# Side-chain replacements in a minibinder against a polyisoprenoid-binding protein

The target was a polyisoprenoid-binding protein from Gammaproteobacteria, or possibly one domain of it. Its site consisted largely of loops, with contributions from helices and strands.

Target sequence: MKKLIAAAILAAAAPLVSAADYTFDKVHTQILFSVSHMGFSNSNGAFVDFDGSFSFDEKDYSKSKVEVTIDTKSIDMNDATWNDHMMSEKWFNVAKFPTMMFKSKSVKKTGDKMFDVMGDLTLKGVTKSVTLKTKLNKVGTQMGKEKAGFSATATIDRTTFGMDTFAPMIGAEIPIRIEVEGVKK

Starting minibinder, 94 residues: DDDEDDDEADIRVFRELIQAMREYLAEDDDGDDRDRRRRRRLRRLLRRLERIDRAGEEAVIRFVRRNADYFDQFLDFFGVQDEAYRRRRRRRRQ

All structures and effects on binding were computed, so they are plausible estimates rather than measurements. Each mutant was made from, and compared with, the baseline, meaning the best design up to that point. Replacements always refer to the binder and were carried forward only where stated.

## F77M

F77, in binder helix 4, lay against target W82, H85, M86, W91 and F166 and made a backbone hydrogen bond with H37. Its replacement by methionine was predicted to matter little for binding. The pose shifted, with M77 keeping the hydrogen bond and meeting target M38, F166, M169 and I170. A flexible hydrophobic chain could apparently stand in for the ring.

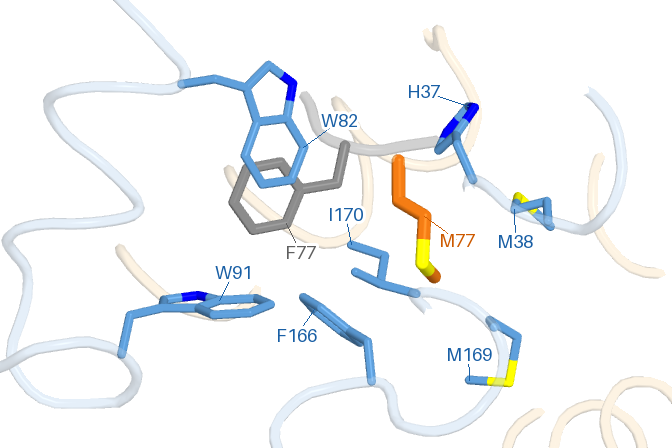
F77M near target H37, W82, W91 and F166, with the old side chain gray, the new one orange and target residues blue. These views use one predicted model apiece and draw its polar contacts as dashes; the discussion ignores those that don't recur across predictions.

## F14H

F14, in binder helix 1, had no consistent target contact. The histidine mutant was expected to bind about as well as the baseline. H14 found no partner either, which probably explained the indifference.

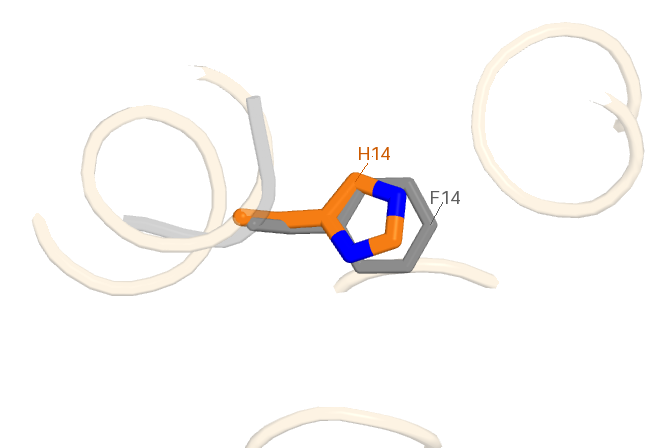
F14H, with no target residue near enough to draw.

## R38I and F77G

R38, in binder helix 2, formed salt bridges with target D157 and E173 and touched P168 and A172, while F77 met the target's aromatic cluster of W82, W91 and F166. Under these replacements, the predicted interface became far weaker. No reliable pose emerged. Glycine removes the side chain and tends to destabilize helices, a plausible cause, although neither replacement was tested alone.

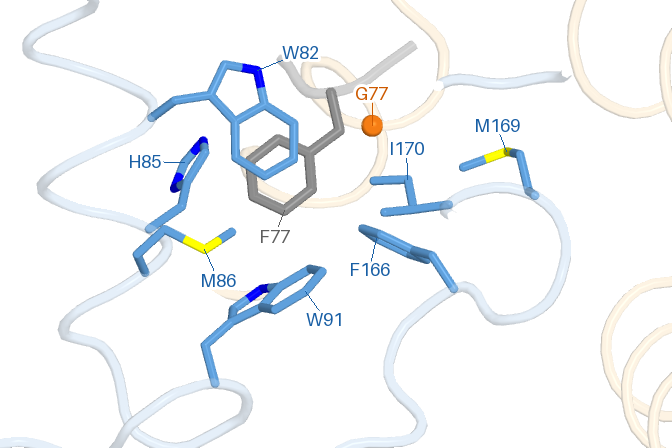
F77G beside target W82, H85, W91 and F166.

## Y24E

Y24, in binder helix 1, rested on target P168 and M169. Glutamate here amounted to a large loss in predicted binding. The complex could not be modelled with confidence, perhaps because a charge had replaced the ring covering a nonpolar patch.

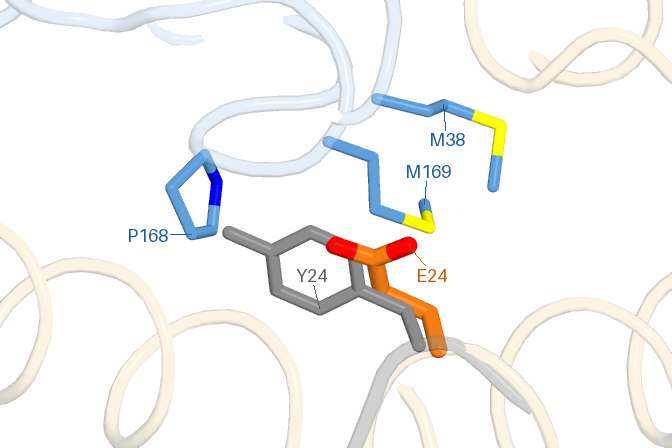
Y24E laid onto the earlier design's pose, with target M38, P168 and M169.

## D72Y

D72, in binder helix 4, only grazed target H85. The tyrosine mutant was expected to bind less tightly than the baseline. Y72 made the same marginal contact, so the contacts did not explain the loss.

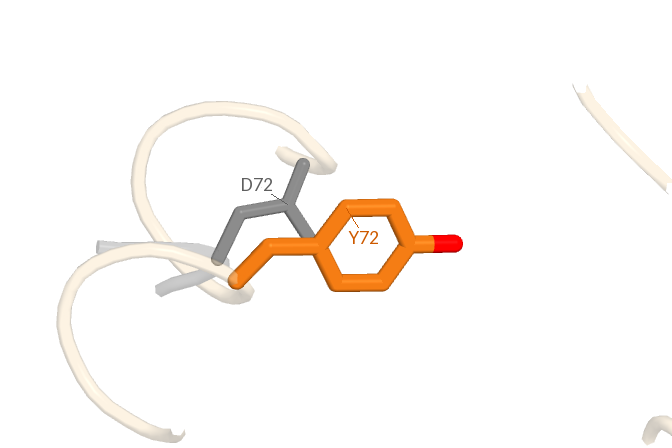
D72Y, with no target residue within drawing range.

## R38S

Serine replaced binder R38, which bridged to target D157 and E173 and lay over P168 and A172. The modelled interface became stronger, and this mutant became the baseline. S38 touched only target P168, while binder R37 took over the salt bridge to D157. A small residue may have fitted better beside the proline, with its neighbor preserving the charge pairing.

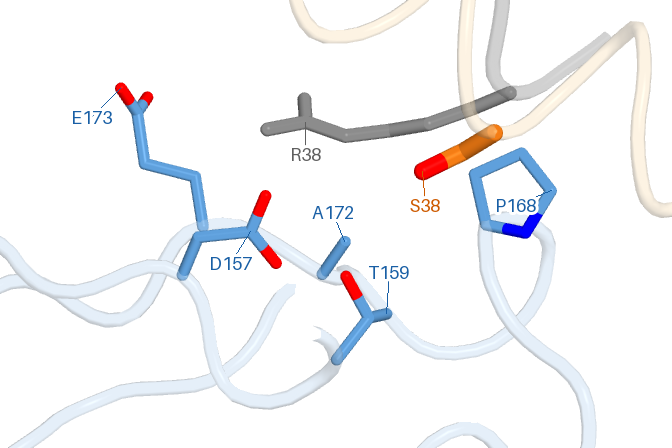
R38S with target D157, P168, A172 and E173.

## Q73S and F77I

Q73, in binder helix 4, hydrogen-bonded to target S88 and W91 and touched H85 and F166; one turn along, F77 engaged the aromatic cluster. The pair represented a severe predicted loss. No dependable pose remained. Serine may have been too short for those hydrogen bonds, and branched isoleucine poorly shaped for the cluster, but their effects were inseparable.

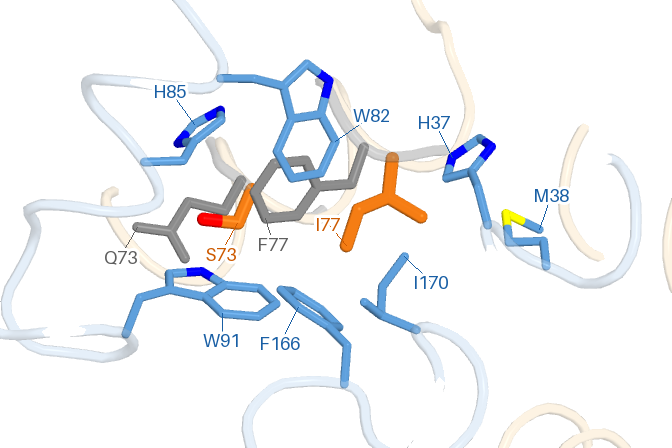
Q73S and F77I among target W82, H85, W91 and F166.

## Y24F and R34V

Binder Y24 now covered target M38, P168 and M169, and R34, in binder helix 2, formed a salt bridge with target E173. The double mutant was expected to bind more tightly, and both replacements entered the baseline. F24 kept the same partners, while V34 lay against target D157, A172 and E173. Compact packing may have outweighed an exposed salt bridge, though this mutant could not assign the credit.

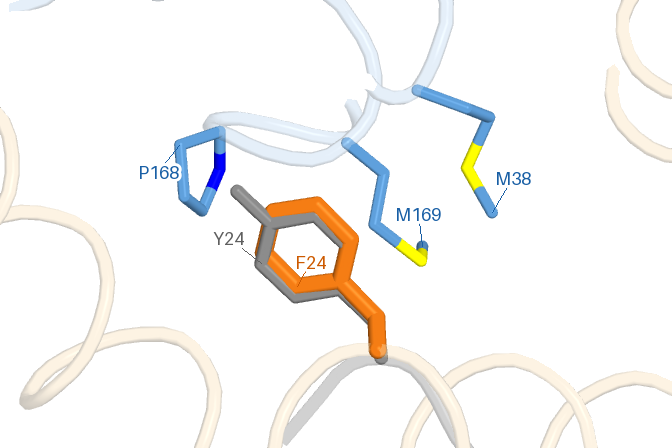
Y24F against target M38, P168 and M169.

## D32S and F77M

D32, in a binder loop, sat near the like charge of target E173, while F77 touched the aromatic cluster and target H85, M86 and I170. Under this pair, the predicted interface became neither clearly stronger nor weaker. S32 had no regular partner, M77 lost target M86 and I170, and binder R41 reached target D164. Reduced repulsion may have balanced reduced packing.

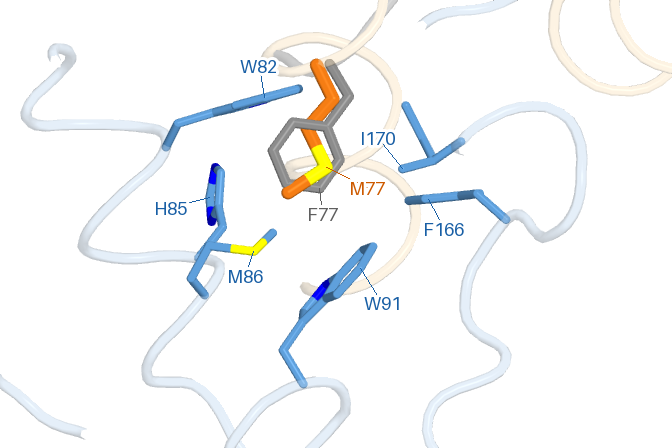
F77M with target W82, M86, W91, F166 and I170.

## S38D and F74Y

Binder S38 touched target P168, and F74, in binder helix 4, leaned on target F166. Together, the replacements were a major setback for predicted binding. The binder could no longer be placed reliably. Aspartate might have been repelled by target D157, or the tyrosine hydroxyl might have been costly to bury.

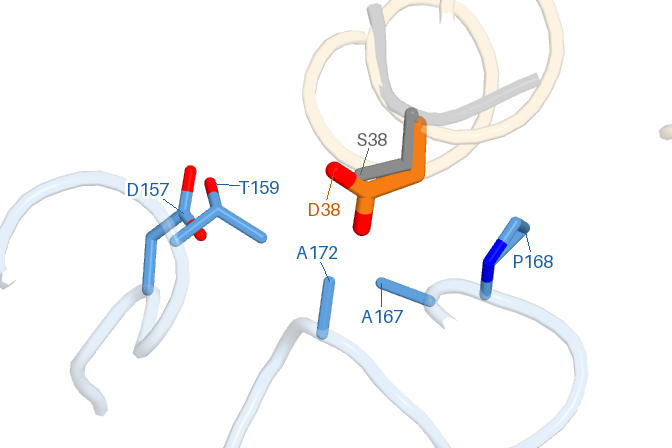
S38D laid onto the earlier design's pose, near target D157, P168 and A172.

## D32S and L75V

Binder D32 still lay near target E173, whereas L75, in binder helix 4, had no lasting target contact. This mutant was predicted to bind more tightly and became the baseline. S32 just brushed target E173, and V75 stayed off the interface. Relief of repulsion was at most a partial explanation, since binder D30 now approached the same glutamate.

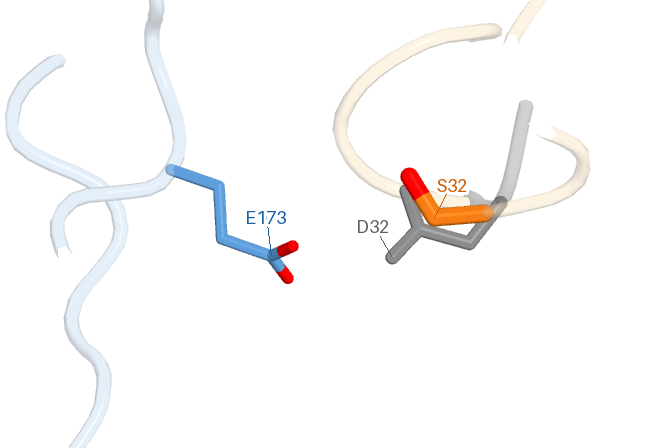
D32S beside target E173.

## A20I and V34R

A20, in binder helix 1, skimmed target M38 and M169, and V34 contacted target D157, A172 and E173. With both replaced, the modelled interface stayed about as strong. I20 settled on target M38 and R34 regained its bridge to E173, but binder R37 lost its bridge to target D157, and F77 its contact with I170. These changes may have cancelled.

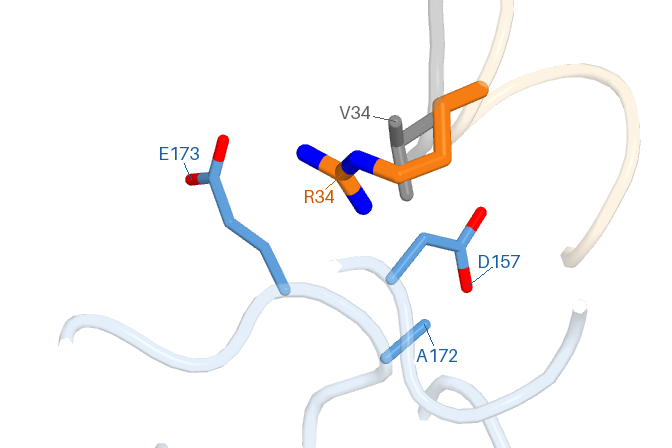
V34R with target D157, A172 and E173.

## E8A and F77M

E8, in binder helix 1, had no persistent target partner, while F77 still occupied the aromatic cluster. The combination was a predicted gain for binding and was carried forward. M77 kept the ring's partners except target M86, and binder Y70 gained contact with target K90. Earlier neutral results involving F77M hinted at a role for E8A, perhaps through helix stabilization, but the background had also changed.

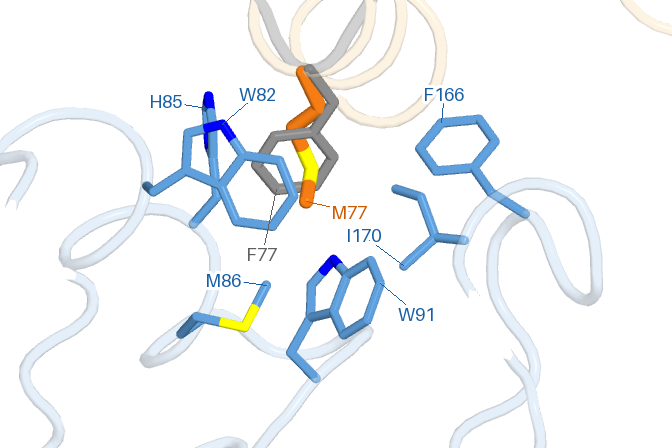
F77M among target W82, H85, W91, F166 and I170.

## F24Y and S38Y

Binder F24 covered target M38, P168 and M169, and S38 touched the same proline. The double-tyrosine mutant was expected to bind far less tightly than the baseline. Y38 spread across target F166 to M169, Y24 lost P168, and binder V34 and R37 both lost target D157. The bulky ring at position 38 may have displaced helix 2.

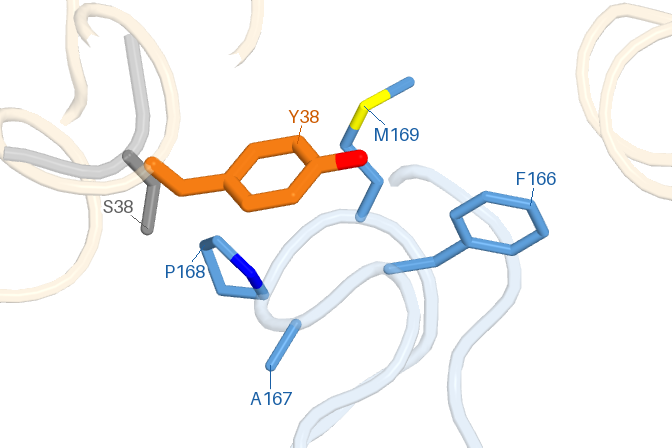
S38Y with the old binder laid onto the new pose, beside target F166, A167, P168 and M169.

## R41T

R41, in binder helix 2, lightly touched target T159 and D164. Under R41T, the predicted interface became weaker. T41 made no sustained contact, and binder M77 lost target I170. Arginine may have offered useful attraction to this acidic edge, and it also suits a helix better than threonine does.

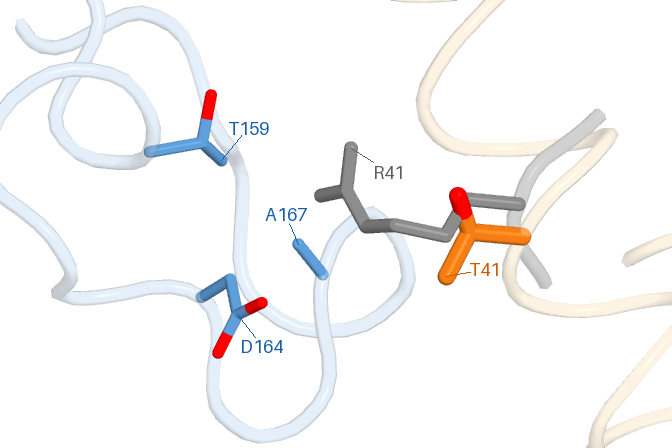
R41T near target T159, D164 and A167.

## F24Y

Binder F24, lying on target M38, P168 and M169, was now replaced alone. Tyrosine proved essentially neutral for predicted binding. It kept those contacts and added a hydrogen bond to the backbone of target P168. Either ring apparently sufficed, which implicated S38Y in the earlier large loss and tentatively credited R34V for the gain it shared with Y24F.

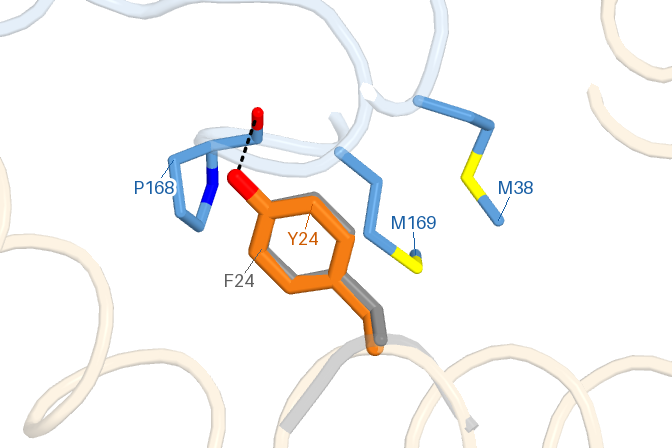
F24Y against target M38, P168 and M169.

## E8A, Y24F, D32S, R34V, R38S, L75V and F77M combined

The best design carried these seven replacements and was predicted to bind far better than the starting design, with a confidently modelled interface.

Final sequence: DDDEDDDAADIRVFRELIQAMREFLAEDDDGSDVDRRSRRRLRRLLRRLERIDRAGEEAVIRFVRRNADYFDQFVDMFGVQDEAYRRRRRRRRQ

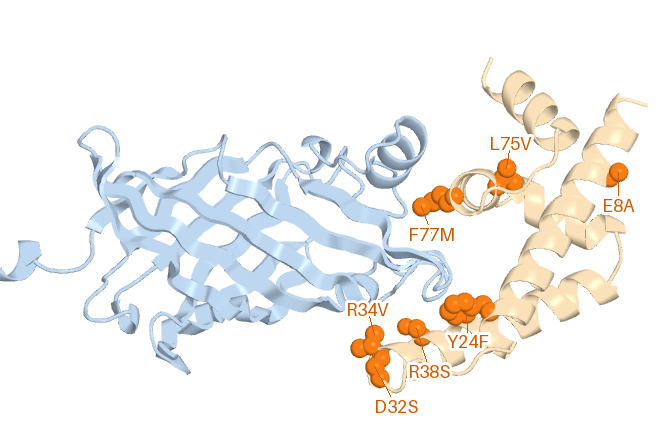
The final complex, with the target pale blue, the binder pale orange and side chains that differ from the start as orange spheres.

The predictions favored hydrophobic coverage of the target loop from F166 to I170, supplied by binder M21, F24, L42, Y70, F74, M77 and F78. Position 24 suited an aromatic ring, and position 77 methionine or phenylalanine. Beside this core, binder Q73 hydrogen-bonded to target S88 and W91, and binder D76 to target H85. Along the target's acidic edge, the favored binder had a small serine at 38, arginines at 37 and 41 and, less certainly, valine at 34 and a neutral residue at 32.

The predictions disfavored glutamate at binder position 24, threonine at 41, tyrosine at 72 and probably tyrosine at 38. They also argued against R38I with F77G, Q73S with F77I, and S38D with F74Y, although these were judged only as pairs.